# An antibody Fv at the surface of toxin YoeB

The target, toxin YoeB: MIEIVYSRSFLKDAKHLPAATQTKLADVIVLLSIHPFDTRLHTKKLSGELTGYFSCRITRDWRVIFLFHDKDTIELLAVGHRKDMYR

The starting Fv: VH: QVQLVQSGAEVKKPGASVKVSCKASGYTFTSYLMNWVRQAPRQGLEWMGMILPYSGKTRYAQKFKDRVTMTRDTSTSTVYMELSSLRSEDTAVYYCARQPVFLHAGALDYWGQGTLVTVSS VL: DIVMTQTPLSLSVTPGQPASISCRSSESLERSPSSYYLYWYLHKPGQPPQLLIYLLDNRFSGVPDRFSGSGSGTDFTLKISRVEAEDVGVYYCMQSVGGRSTFGGGTKVEIK

A model of the two together, with the target as the first chain:
Amino acid sequence: MIEIVYSRSFLKDAKHLPAATQTKLADVIVLLSIHPFDTRLHTKKLSGELTGYFSCRITRDWRVIFLFHDKDTIELLAVGHRKDMYR
Amino acid sequence: QVQLVQSGAEVKKPGASVKVSCKASGYTFTSYLMNWVRQAPRQGLEWMGMILPYSGKTRYAQKFKDRVTMTRDTSTSTVYMELSSLRSEDTAVYYCARQPVFLHAGALDYWGQGTLVTVSS
Amino acid sequence: DIVMTQTPLSLSVTPGQPASISCRSSESLERSPSSYYLYWYLHKPGQPPQLLIYLLDNRFSGVPDRFSGSGSGTDFTLKISRVEAEDVGVYYCMQSVGGRSTFGGGTKVEIK
Repeated sequence: MIEIVYSRSFLKDAKHLPAATQTKLADVIVLLSIHPFDTRLHTKKLSGELTGYFSCRITRDWRVIFLFHDKDTIELLAVGHRKDMYR
Repeated sequence: QVQLVQSGAEVKKPGASVKVSCKASGYTFTSYLMNWVRQAPRQGLEWMGMILPYSGKTRYAQKFKDRVTMTRDTSTSTVYMELSSLRSEDTAVYYCARQPVFLHAGALDYWGQGTLVTVSS
Repeated sequence: DIVMTQTPLSLSVTPGQPASISCRSSESLERSPSSYYLYWYLHKPGQPPQLLIYLLDNRFSGVPDRFSGSGSGTDFTLKISRVEAEDVGVYYCMQSVGGRSTFGGGTKVEIK
């Protein structure tokens, strides 16, 4: 089971998500802790200014950005709407 | 309304095993970790380990790793803690406690009522 | 395992006066900038423990604002600005780094 670490920024943003999205985020975090590349997450490696980071899907419109500290630790950095996530 | 309801008090002899249950309701069982914490008489709180009910994956405190087994039944929303090779110093109140994955991350936010396990000859 | 050391072992406080409880960890509890995996609980007799503070300084729902948490590095403090009779019990700090929790030894708070 992978350790999930939460940035202060992530927790602040997560608190303001719609209630239904928060429920789905909890399910996504559980799945990340088990298998971060599970096909249901739609995990992808980011490029450009976000090289070294990954994204996964909560829903079609909502994304989590994260990085690996190591093989056993993930840090959640940001959560938000896909139109806003990359600036 | 989150509820964690534990099985009743038990009396055991040294060398036996005990299995305490914790039935959860009022939330999505598979989206929260469940922890076990005990308190022996005149002692502080002692973390024993946790289980992720979604997968059944566990993590145990080093002190208990060879004697504790945590399991779950997702169909009944119940977790179990089994402690084997009981000694008199295992006399304690055993609590289950829920751990959310993000909103109150790492916190033990709701606790069961506790189960007294007495180990005596 | 990360060792959590609480001081004092007990406090006797006049109602309405402040109280301060210290907790020290054997390692840093910071896992991300300004994100500390430190928690405070109150254990009243006859009740299960109850969560007061999570992630260093966040009050759990229903916890009065007279409770506050602070700290950095390995040194942490729970403050009660005005102790009330209902605040009697044993206070515990806890860390949860790496999905492995450990509690401090506890601080008994009583009214004199």

## The site

The Fv lay across the target's N-terminal strand, around Glu3 to Tyr6, and a helical surface running from Gln22 to Ile34. CDR-H3 reached between the two, CDR-H2 covered Met1, Val30 and Ile34, and CDR-L1 followed the strand and extended to Glu75. Binder residues are labelled VH or VL and numbered sequentially along each chain; numbered residues without a label belong to the target.

Nothing was measured in a laboratory, and every structure and effect described here was computed. Each step made one mutation in the incumbent, the best design up to that point, and was judged against it.

## CDR-H3 and CDR-L3

Step 1 was VH Phe102Val, and predicted affinity for the target improved. In CDR-H3, the phenylalanine had contacted Tyr6, Ala14, Gln22, Leu25, Ala26 and Ile29. Valine touched only Leu25 and Ala26, while VL Leu55 gained a contact with Leu11. The large ring may have held the surfaces slightly apart, so touching more residues need not mean fitting better. The variant became the incumbent.

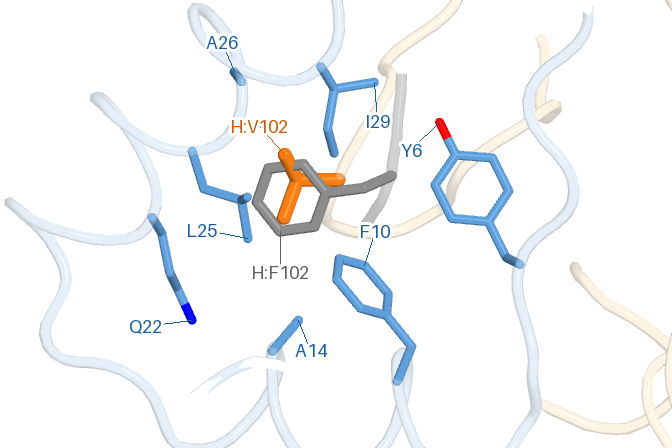
VH Phe102Val, with the old side chain in gray, the new one in orange and target residues in blue, including Tyr6, Leu25, Ala26 and Ile29. These views use one predicted model apiece and draw its polar contacts as dashes; a bond that most other predictions lack is treated as absent in the text.

In step 2, the complex with the VL Gly98Asp variant was predicted to be less tight than the incumbent's. The glycine, in CDR-L3, had hydrogen-bonded to Glu3 through its backbone. Aspartate hardly reached Glu3, and the salt bridge from VL Arg31 to that glutamate also disappeared. Repulsion between the two carboxylates was a likely cause. Glycine stayed.

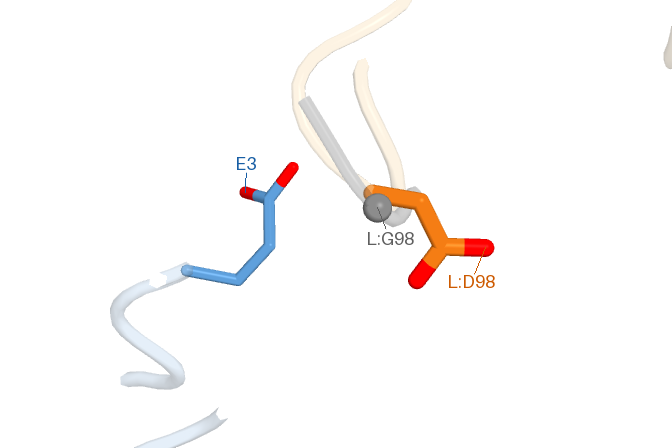
VL Gly98Asp beside the target's Glu3.

As for step 3, VH Ala105Leu, the Fv was expected to bind far more loosely. The alanine's methyl group had rested against Tyr6. With leucine, the Fv could not be placed reliably on the target, leaving no new contacts to interpret. A long, branched side chain may have needed more room than this part of CDR-H3 offered. The mutation was dropped.

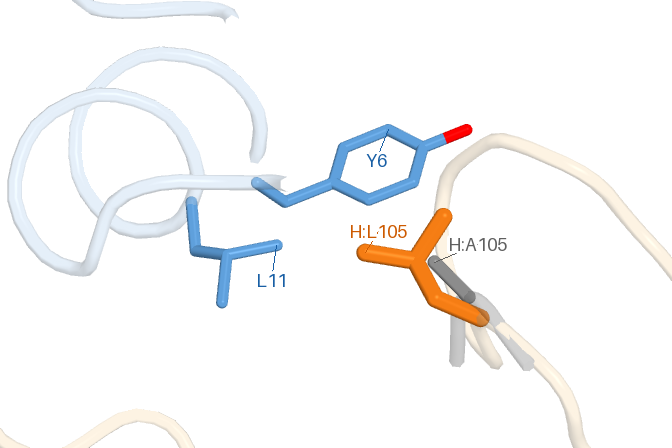
VH Ala105Leu with the target's Tyr6 and Leu11.

## Around Ile34 and Glu75

Predicted affinity after step 4, VH Ser55Lys, was essentially unchanged. This CDR-H2 position lay against Ile34 with either residue. Lysine can lay its methylene groups along a hydrophobic neighbour while leaving its charge in water, which may explain why the extra length made so little difference. The incumbent kept serine.

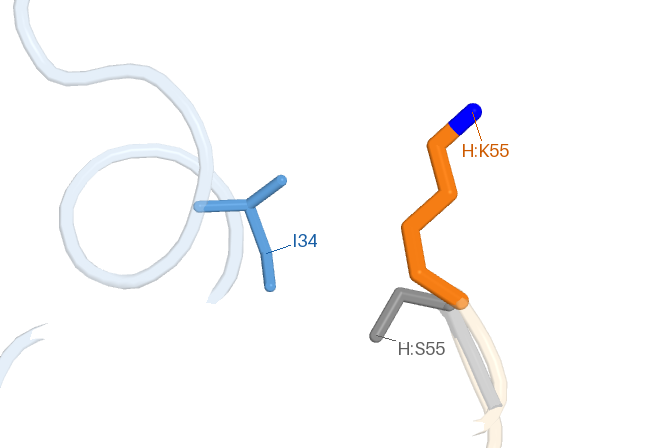
VH Ser55Lys next to the target's Ile34.

Step 5, VL Ser32Met, gave a complex modelled as weaker than the incumbent's. The serine, in CDR-L1, had touched Ser7 and hydrogen-bonded to Glu75. Methionine leaned on His69 instead, while VL Tyr37 gained a hydrogen bond to the Ile4 backbone and a contact with Val5. These additions apparently did not repay the loss of a hydroxyl paired with a carboxylate, and serine was retained.

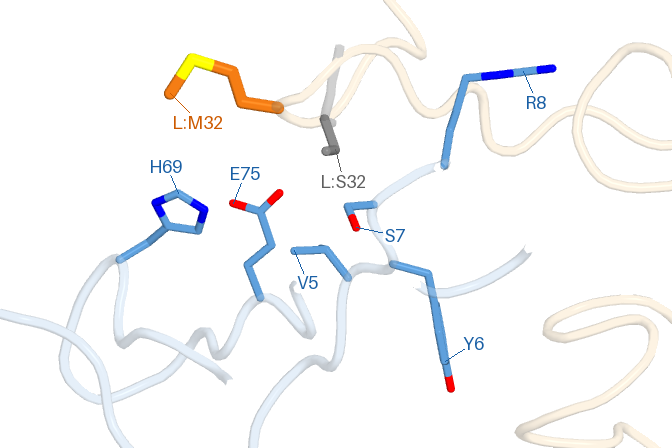
VL Ser32Met among target residues including Ser7, His69 and Glu75.

## The CDR3 loops against strand and helices

With VH Ala105Pro in step 6, the Fv was predicted to bind far more tightly. Proline preserved the alanine's contact with Tyr6 and added one with Leu11. Its ring supplies hydrophobic surface close to the backbone, without leucine's reach, and also restricts backbone rotation. Better filling of a shallow space, a stiffer CDR-H3, or both could account for the gain. This variant, carrying VH Phe102Val + Ala105Pro, became the incumbent.

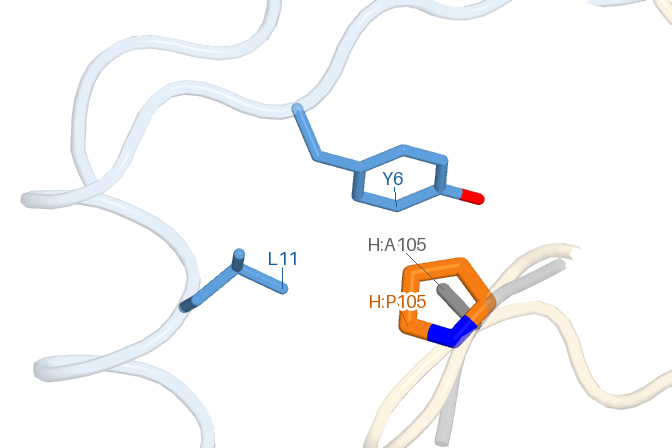
VH Ala105Pro with the target's Tyr6 and Leu11.

After step 7, VL Gly98Lys, computed affinity stayed about the same. Lysine kept the backbone hydrogen bond to Glu3 and also lay against that residue. The position could therefore accommodate a side chain, which suggested that aspartate's trouble had been charge more than size. A complementary charge brought no clear benefit, however, and was not carried forward.

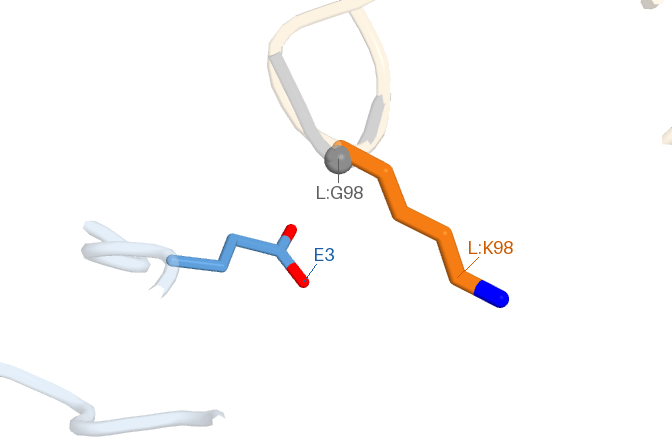
VL Gly98Lys beside the target's Glu3.

In step 8, the VH Val101Met complex was predicted to be about as tight as the incumbent's. Both residues hydrogen-bonded to Tyr6 through the backbone and sat against Ala26 and Ile29, with methionine also reaching Val30. Valine seemed already to supply what this CDR-H3 position needed, a well-placed main chain and a hydrophobic side chain facing the helix, and it remained.

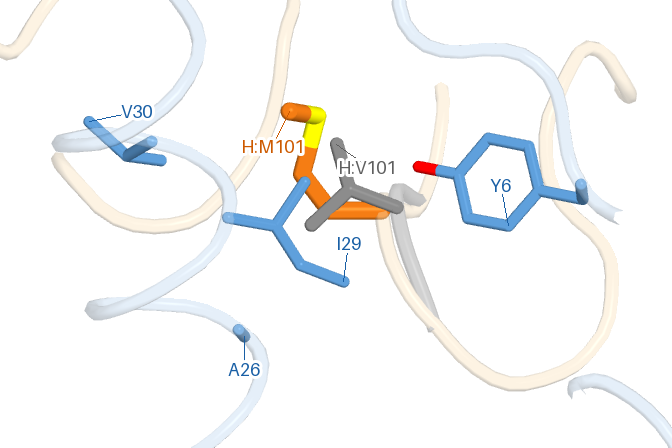
VH Val101Met with the target's Tyr6, Ala26, Ile29 and Val30.

Step 9, VH Val102Pro, left the Fv binding far more loosely in the prediction. Of the valine's partners, proline kept Ala26 but lost Leu25. Elsewhere, VH Val101 parted from Ala26, VL Leu55 from Leu11 and VH Met50 from Met1, although VH Leu33 picked up a contact with Met1. Such scattered changes suggested that proline had reshaped the loop and shifted the Fv, even though the same residue had suited VH position 105. Valine stayed.

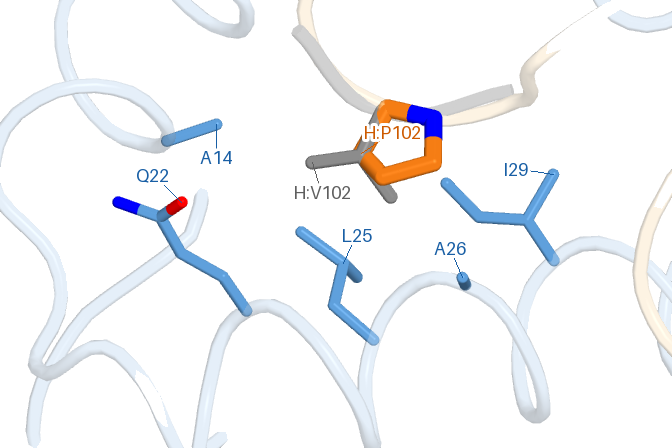
VH Val102Pro facing the target's Ala14, Gln22, Leu25, Ala26 and Ile29.

## The VH surface over Ile34 and Met1

Modelled affinity after step 10, VH Ser55Gln, was about unchanged. Glutamine contacted Ile34, as serine and lysine had. With short, long, neutral and charged side chains performing alike, the position appeared tolerant of polar residues. The incumbent stood.

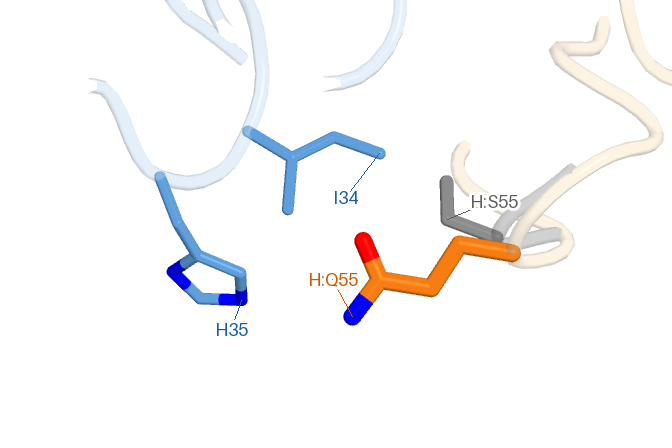
VH Ser55Gln near the target's Ile34 and His35.

The complex from step 11, VH Leu33Tyr, was expected to hold about as well as the incumbent's. The leucine, in CDR-H1, had only grazed Met1, whereas the larger tyrosine settled against it. Several CDR-H2 residues already contacted that methionine, so further coverage may have had little to add. Leucine was kept.

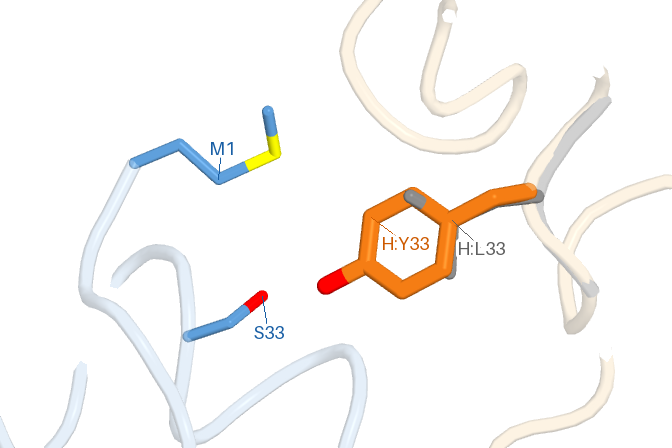
VH Leu33Tyr with the target's Met1 and Ser33.

## CDR-L1 and CDR-H2

With VL Arg31Asn in step 12, predicted binding became looser. Arginine had formed a salt bridge with Glu3 while lying against Val5. Asparagine preserved only the Val5 contact. Being shorter and neutral, it could not replace the charge pair, which probably explained the decline. The mutation was set aside.

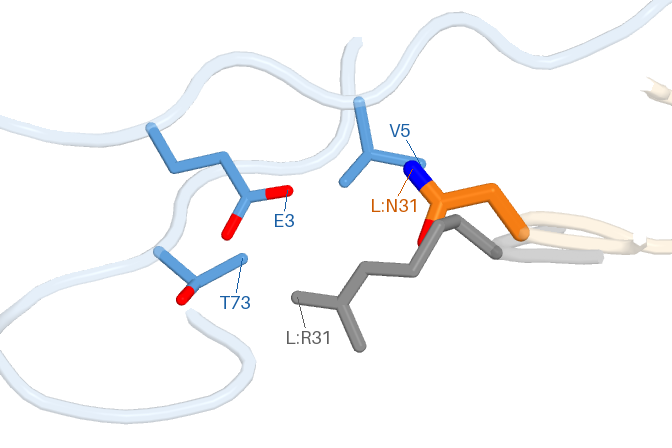
VL Arg31Asn with the target's Glu3, Val5 and Thr73.

Computed affinity after step 13, VL Ser32Asp, was reduced. The serine's hydrogen bond to Glu75 vanished, and aspartate found no lasting contact with the target. A hydroxyl can donate a hydrogen bond to glutamate, whereas a charged carboxylate cannot and would tend to repel it. Together with the methionine result, this pointed to a preference for a small donor, and serine remained.

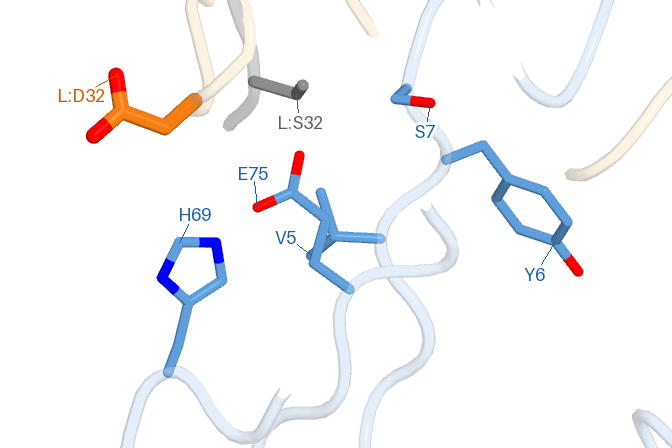
VL Ser32Asp near target residues including Ser7, His69 and Glu75.

In step 14, the VH Lys57Asp complex was predicted to be tighter than the incumbent's. This CDR-H2 position touched Met1 before and after, and the only added contact lay elsewhere, between VL Tyr37 and Tyr6. The local contacts did not explain the gain. An acid may have been better suited to the positive charge of the target's amino terminus or of nearby VH Arg59, though no such pairing was seen. The mutation joined the two in CDR-H3 in a new incumbent.

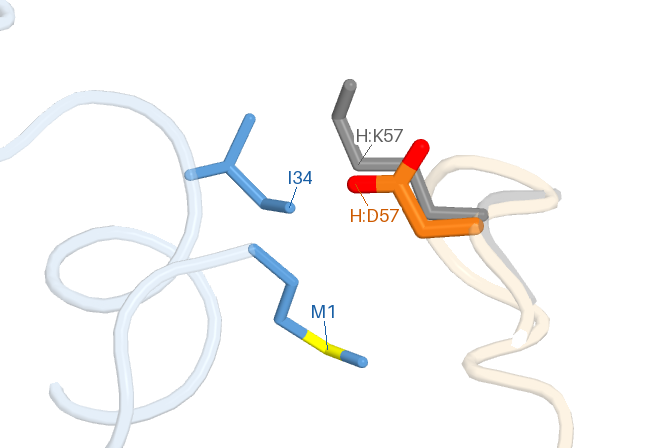
VH Lys57Asp with the target's Met1 and Ile34.

As for step 15, VL Arg31Tyr, the Fv was modelled as binding more loosely. Tyrosine kept the Val5 contact and extended to Tyr6 and Leu11, but gave up the salt bridge to Glu3. VL Tyr37 also lost its packing against Tyr6, while VH Tyr54 gained a contact with Ile34. Both a small and a large neutral replacement had now fallen short, strengthening the inference that the charge mattered. Arginine was retained.

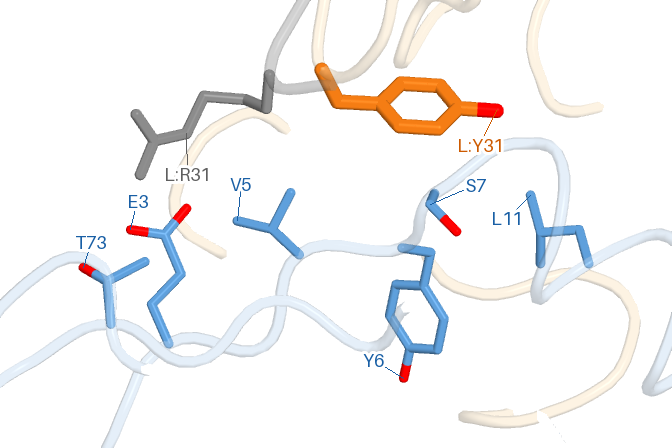
VL Arg31Tyr among target residues including Glu3, Val5, Tyr6 and Leu11.

After step 16, VL Ser34Gly, predicted affinity was much the same. In the incumbent this CDR-L1 serine only brushed Arg8, and glycine did likewise. Its side chain seemed to contribute little, so removing it cost little. The incumbent was unchanged.

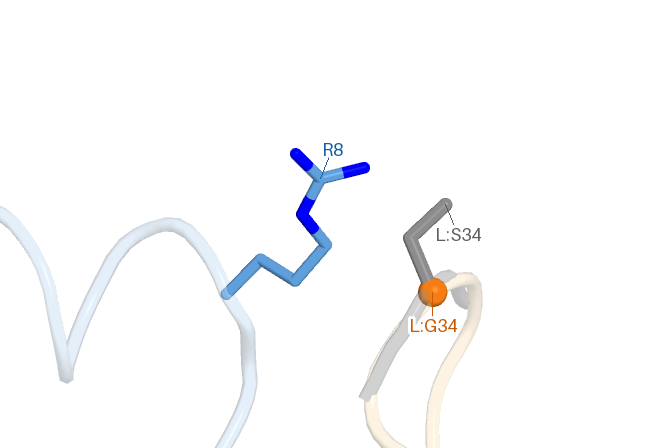
VL Ser34Gly beside the target's Arg8.

Step 17, VH Leu52Phe, produced a complex predicted to be far weaker than the incumbent's. Phenylalanine touched the same hydrophobic cluster as leucine: Met1, Val30 and Ile34. However, its CDR-H2 neighbour VH Tyr54 lost a hydrogen bond to Arg40 and gained a contact with Ile34, and VL Tyr37 stopped packing against Tyr6. The rigid ring plausibly overfilled a space that leucine already fitted, displacing its surroundings. Leucine stayed.

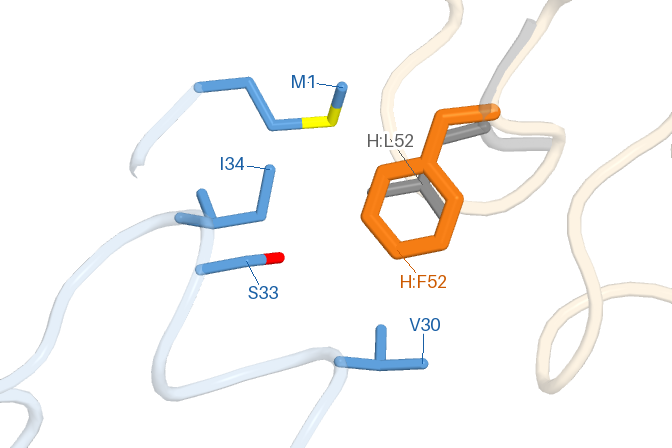
VH Leu52Phe with the target's Met1, Val30, Ser33 and Ile34.

## The whole interface

The best design overall was the incumbent from step 14, VH Lys57Asp + Phe102Val + Ala105Pro, with VL unchanged. It was predicted to bind far more tightly than the starting Fv, and its interface was modelled with confidence.

Its sequence: VH: QVQLVQSGAEVKKPGASVKVSCKASGYTFTSYLMNWVRQAPRQGLEWMGMILPYSGDTRYAQKFKDRVTMTRDTSTSTVYMELSSLRSEDTAVYYCARQPVVLHPGALDYWGQGTLVTVSS VL: DIVMTQTPLSLSVTPGQPASISCRSSESLERSPSSYYLYWYLHKPGQPPQLLIYLLDNRFSGVPDRFSGSGSGTDFTLKISRVEAEDVGVYYCMQSVGGRSTFGGGTKVEIK

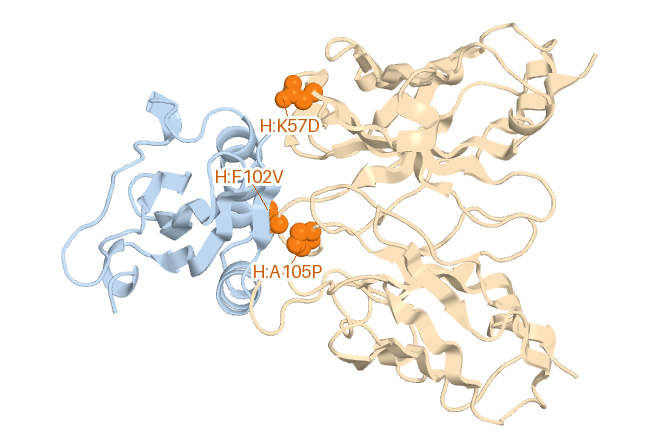
The final complex, with the target in pale blue, the binder in pale orange and the side chains that differ from the start as orange spheres.

Against YoeB, the predictions favored hydrophobic side chains of modest size on the nonpolar surfaces: proline at VH 105 against Tyr6 and Leu11, valine at VH 102 against Leu25 and Ala26, and leucine at VH 52 among Met1, Val30 and Ile34. VH 101 accepted valine or methionine, with its backbone bonded to Tyr6. At the target's acidic residues, the predictions favored arginine at VL 31 for Glu3 and a serine hydroxyl at VL 32 for Glu75. Near Met1, they preferred aspartate to lysine at VH 57.

They disfavored phenylalanine at VH 52 or 102, leucine at VH 105, proline at VH 102, acids at VL 32 or 98, and trading the polar bonds of VL 31 and 32 for nonpolar contact. The mutations tried at VH 33, VH 55 and VL 34 made little difference. Overall, predicted binding followed the fit and charge of each side chain more closely than the extent of its contacts.